Engineer: What surface does the binder cover on our target, a DUF5318 domain-containing protein from Corynebacterium?

Target: MVEFQGQISHRFARAKTLAAWRANKVKQDTICDADSLLLAAAKFHGVPASTPCPICNKTNLREVLWVYGDELKRAAGSARSLTEIEQFAAAGLTFTVHRVEVCTNCKWNYLLMTAIAAPSYKSDT

Starting 67-residue minibinder: QSVIERYRRVRAAAPGMRDAGRARSLLAEFIREANTAEDREENRSEYLHLGFKLFMKNPLLRRALQQ

Analyst: A patch of helices, strands and loops, with both polar and hydrophobic side chains. Every structure and binding outcome here is a prediction, with no measured affinity behind it. Each mutant carries binder swaps and is compared with the parent, the best design so far.

Engineer: Consider I4T+R8H, in the first helix. Does it raise, lower or preserve binding?

Analyst: It lowers predicted binding. Neither the start nor the mutant docks convincingly, so contacts can't explain why.

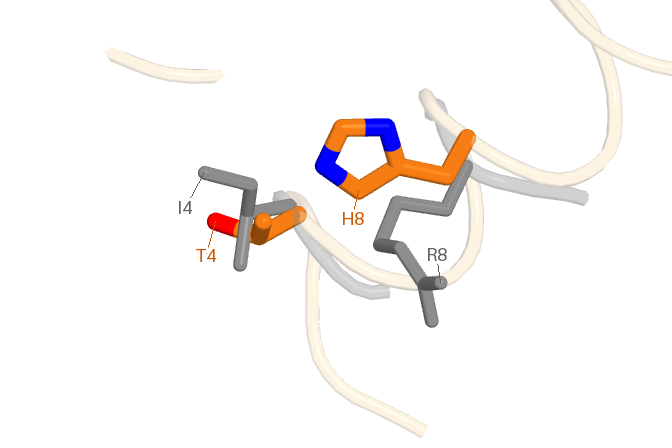
I4T+R8H, with old side chains gray and new ones orange; target residues, blue in these close-ups, are too distant to appear. Throughout, dashed lines are the polar contacts of just the one model drawn; the text goes by what most predictions agree on, which may be fewer bonds.

Engineer: Is H49A+F55M, in the third helix, likely to gain or lose affinity?

Analyst: Likely to gain a lot, and it becomes the parent. A credible complex emerges, with A49 against target Y110 and L111, and M55 grazing target Y68. Alanine may fit where histidine is too bulky, though the swaps share the credit.

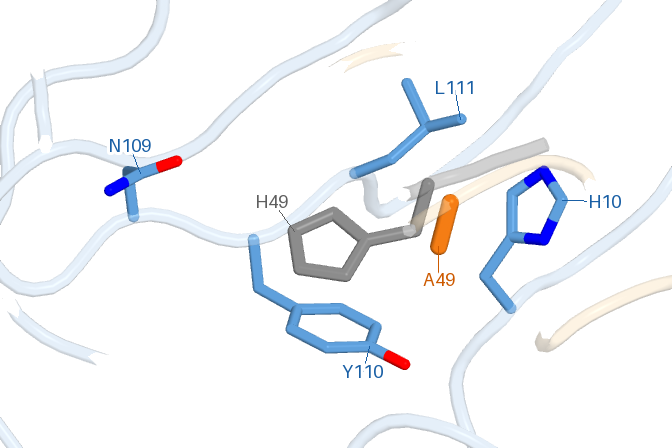
H49A with target H10, N109, Y110 and L111.

Engineer: Is A49I+R62F an upgrade?

Analyst: No, it's a large predicted downgrade, with no reliable pose. Branched isoleucine may crowd target Y110 and L111, again suggesting that 49 has little room. The parent's R62, in the fourth helix, only brushes target L37, but its swap could also contribute.

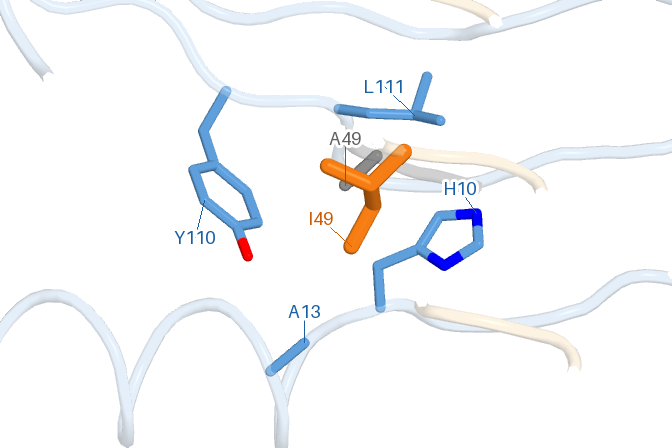
A49I with target H10, A13, Y110 and L111.

Engineer: Which describes R11D+E46L: a stronger binder or a weaker one?

Analyst: A much weaker one in the model, and docking becomes uncertain. The parent's R11 hydrogen-bonds to the backbone of target D29 and T30 and forms a salt bridge with D33, which aspartate would probably repel. Leucine at 46 cannot keep glutamate's salt bridge to target K16.

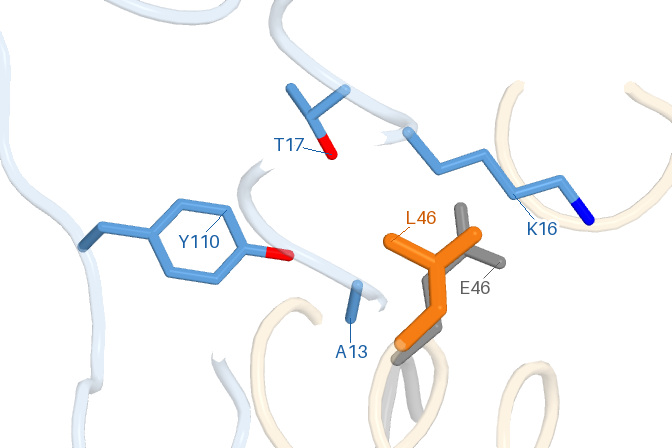
E46L with target A13, K16, T17 and Y110.

Engineer: What does Y7H+M56A do to binding?

Analyst: It sharply lowers predicted binding, leaving no dependable pose. The parent's Y7 hydrogen-bonds to target D33, and M56 rests against target L37, L38 and W66. Histidine may not reach, and alanine probably leaves that hydrophobic patch underfilled.

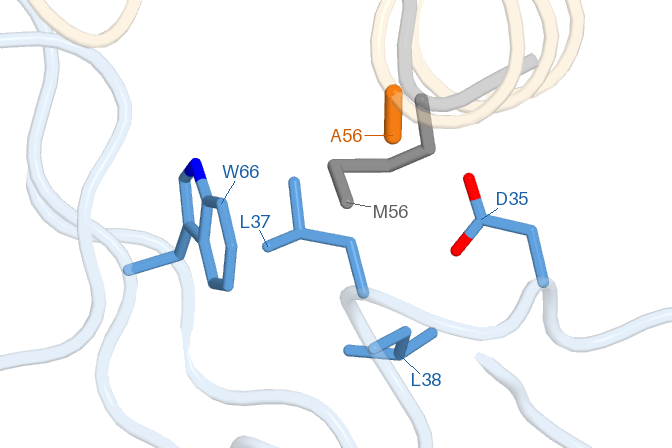
M56A with target D35, L37, L38 and W66.

Engineer: Should Y7E+K57E gain or lose affinity?

Analyst: It's likely to lose heavily, and its placement is unresolved. Both original residues hydrogen-bond to target D33, K57 through that residue's backbone. Two new negative charges beside an aspartate plausibly repel it.

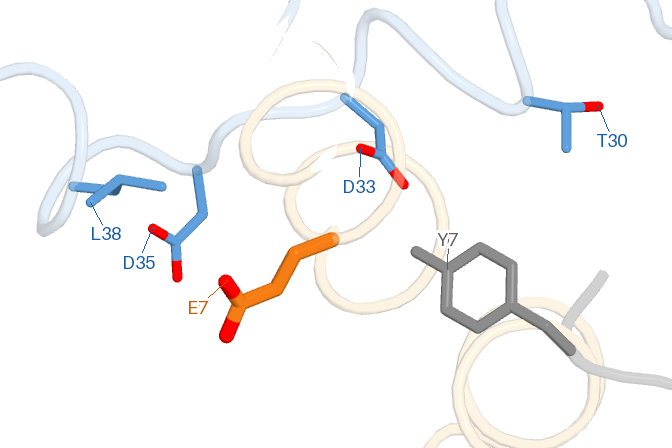
Y7E with target T30, D33, D35 and L38.

Engineer: Does R62Q+L65Y improve on the parent?

Analyst: Yes, it's a predicted upgrade, and we carry it forward. In the fourth helix, L65 only skims target Y68, whereas Y65 packs against it and hydrogen-bonds to target H98. Position 62 trades a glancing contact with target L37 for one with G77. Tyrosine's ring and hydroxyl seem to suit these strands, though its effect isn't isolated.

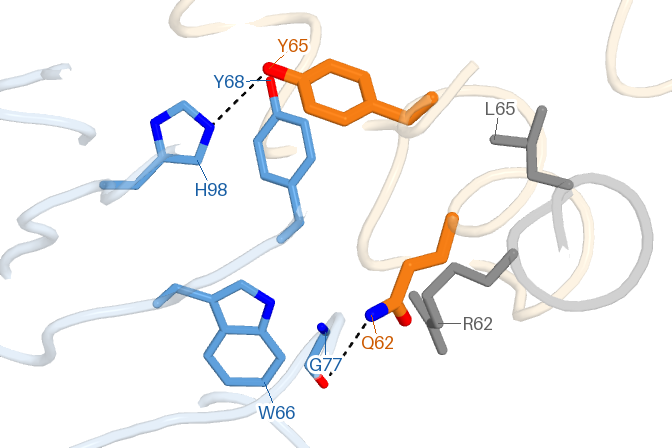
R62Q+L65Y with target W66, Y68, G77 and H98.

Engineer: Is E5D+L60A stronger or weaker?

Analyst: Stronger, by prediction, so it's the new parent. Neither position, in the first and fourth helices, consistently touches the target before or after. Elsewhere, binder R8 gains a hydrogen bond to the backbone of target K25, E46 meets target A13, and K53 meets target Y110, while binder I4 and R8 leave target T30. Any benefit seems indirect.

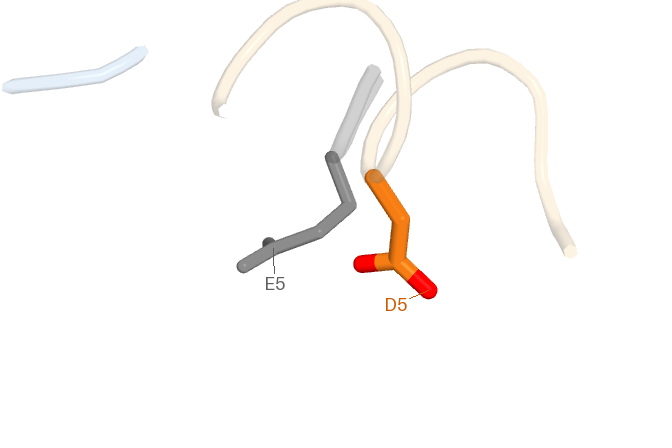
E5D, with no target residue near enough to draw.

Engineer: Consider A14L+A23L. Which way does binding move?

Analyst: Down, in the prediction. These loop and second-helix positions stay off the interface. Binder I4 regains target T30, but R8 loses its bond to target K25 and K53 its packing on target Y110. The added bulk may shift the binder's helices.

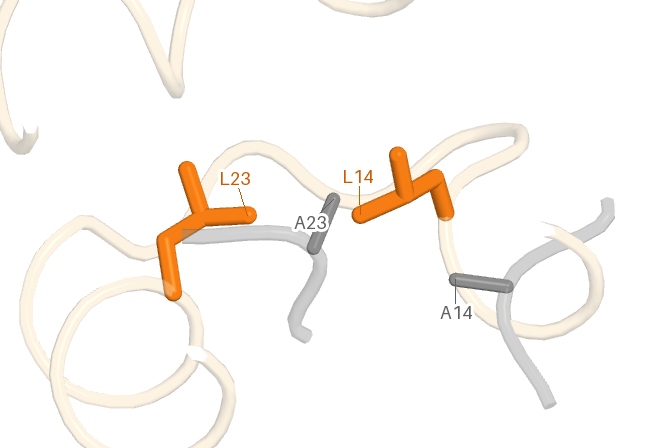
A14L+A23L, with no target residue in range.

Engineer: How would you assess affinity for I4V+E42N?

Analyst: A large loss is likely. Valine still touches target V26, as isoleucine does, and third-helix position 42 has no lasting contact either way. Binder Q66 gains a hydrogen bond to target T96, but R8, K53 and M56 lose target K25, Y110 and L37 respectively. Small local changes may unsettle the wider fit.

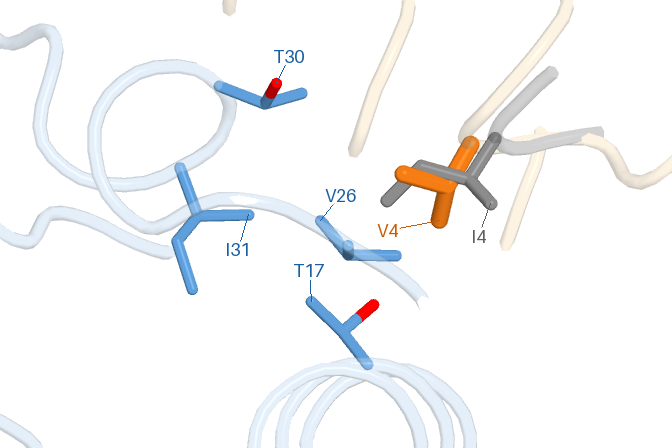
I4V with target T17, V26, T30 and I31.

Engineer: Would E42N+N43L be an upgrade?

Analyst: No, it's a steep predicted downgrade, without a trustworthy pose. Neither third-helix residue holds the target in the parent, so direct contacts offer no explanation.

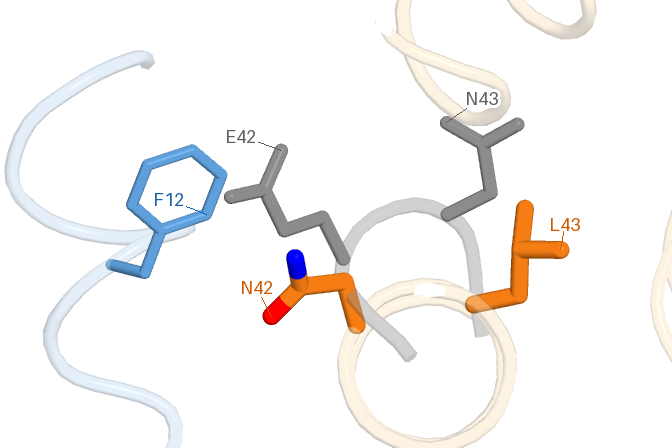
E42N+N43L with target F12.

Engineer: Does Y47F+L61Q make a stronger binder or a weaker one?

Analyst: A far weaker one is predicted, with no clear docking. Neither original residue steadily contacts the target. Dropping a hydroxyl in the third helix and adding polarity in the fourth might disturb the binder's own packing.

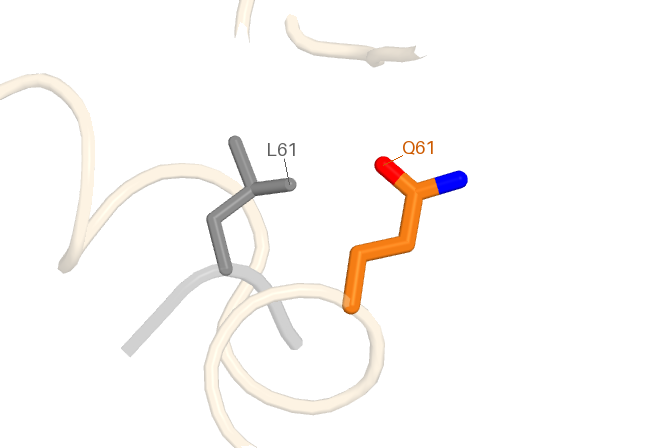
L61Q, with no target residue close by.

Engineer: Does Y7F+N35D raise, lower or preserve binding?

Analyst: It lowers modelled binding greatly. F7 keeps tyrosine's packing on target T30 but lacks the hydroxyl that bonds to D33. Binder position 35, in the second helix, stays clear of the target. M55 gains target Y68, while R8 and K53 lose target K25 and Y110. All three replacements of Y7 accompany losses, suggesting tyrosine matters, though none comes alone.

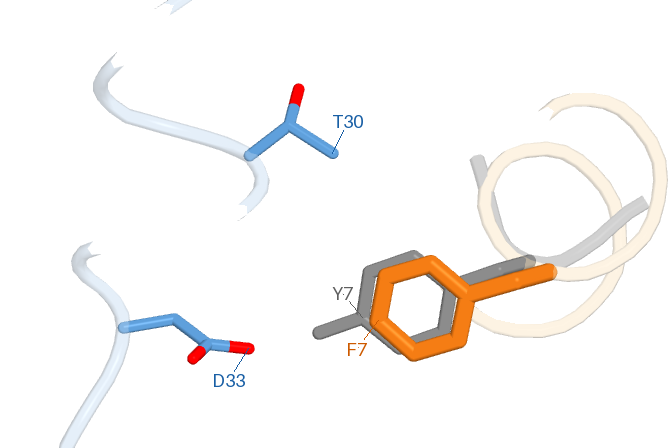
Y7F with target T30 and D33.

Engineer: Is I4V+L61Q likely to gain affinity or lose it?

Analyst: Likely to lose a great deal, and no firm pose remains. Valine shortens the side chain that meets target V26, while L61 has no steady target partner. Both swaps appear in earlier losing pairs, so either could be responsible.

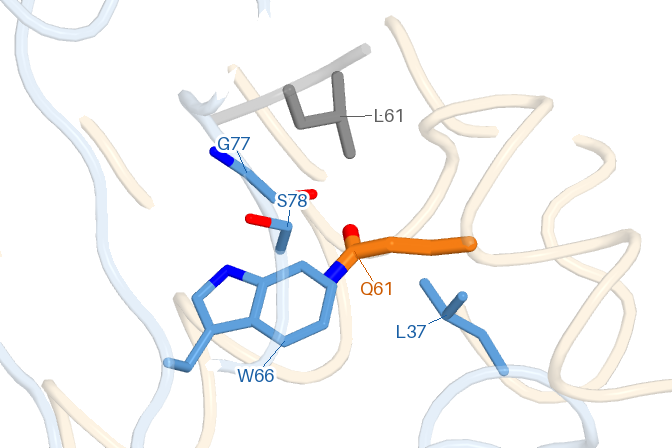
L61Q with target L37, W66, G77 and S78.

Engineer: Is R32A+E42N a step up?

Analyst: No, it's a predicted step down. Neither second-helix position 32 nor position 42 engages the target, before or after. Binder I4 and R8 return to target T30, and the contacts with target K25 and Y110 made by R8 and K53 go. E42N is a recurring suspect, for no evident structural reason.

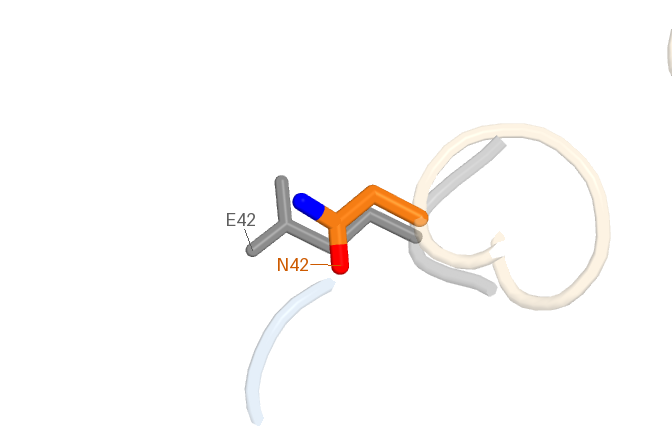
E42N, with no target residue near enough to show.

Engineer: Stronger or weaker with I4V+Y47F?

Analyst: Much weaker, as computed, and the pose becomes unreliable. Of the parent's two residues, only I4 consistently touches the target, at V26. Each swap removes very little, so the contacts don't account for the size of the drop.

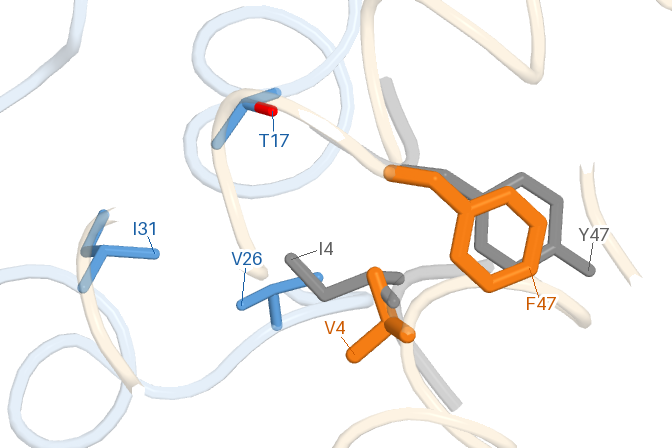
I4V+Y47F with target T17, V26 and I31.

Engineer: Consider F52Y+K57N, in the third helix. What happens to binding?

Analyst: Predicted binding falls sharply. F52 nestles among target W66, H98, V100 and L111; tyrosine keeps only the last two, perhaps because its hydroxyl fits poorly. N57 still touches target D33 but loses lysine's salt bridge and backbone hydrogen bond. Binder M55 gains target Y68, while M56 loses target L37 and Q62 loses Y68.

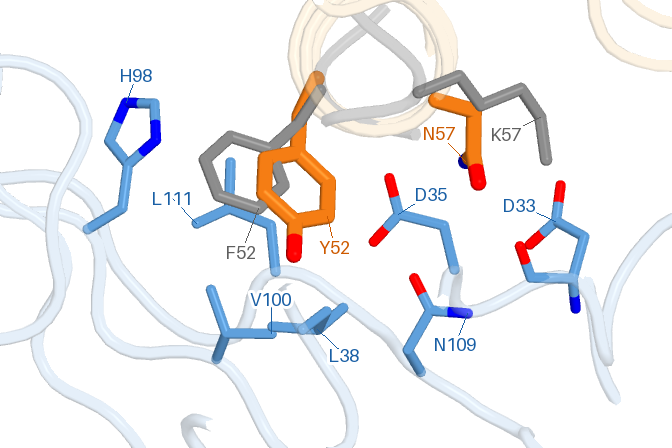
F52Y+K57N with target D33, D35, L38, H98, V100, N109 and L111.

Engineer: Which design comes out best overall?

Analyst: The one carrying E5D+H49A+F55M+L60A+R62Q+L65Y. It is predicted to bind far better than the start, with a confidently modelled interface.

Final sequence: QSVIDRYRRVRAAAPGMRDAGRARSLLAEFIREANTAEDREENRSEYLALGFKLMMKNPALQRAYQQ

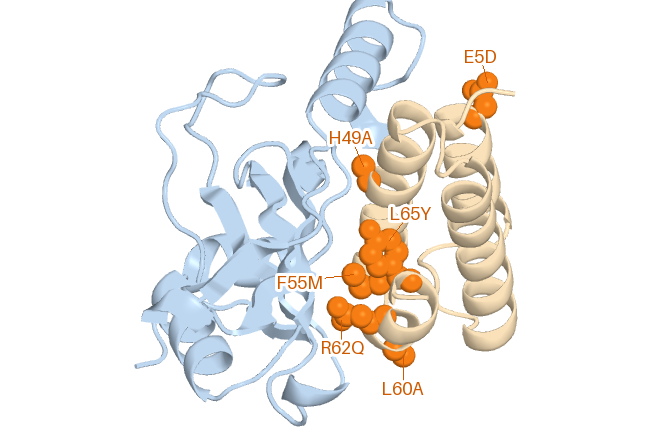
The final complex, with the target pale blue, the binder pale orange and side chains differing from the start as orange spheres.

Engineer: So what does this target want from a binder?

Analyst: The predictions favor a hydrophobic center on the binder's third helix: small A49 against target H10 and Y110, F52 against W66, H98, V100 and L111, and long, flexible M56 against L37, L38 and W66.

Around it, they favor complementary polar groups. Target D33 takes salt bridges from binder R11, K53 and K57 and a hydrogen bond from Y7, while target K16 pairs with binder E46. At the edges, binder I4 covers target V26 and R8 bonds to the backbone of K25. In the final model, binder Q62, Y65 and Q66 meet target W66, Y68 and H98, and R63 pairs with target D70.

They disfavor bulk at binder position 49, a hydroxyl at 52, shorter side chains at 4 and 56, and negative charge facing target D33. Binder E42, Y47 and L61 also look worth keeping, despite lacking steady target contacts. Because every swap comes with a partner, these single-position preferences remain inferences.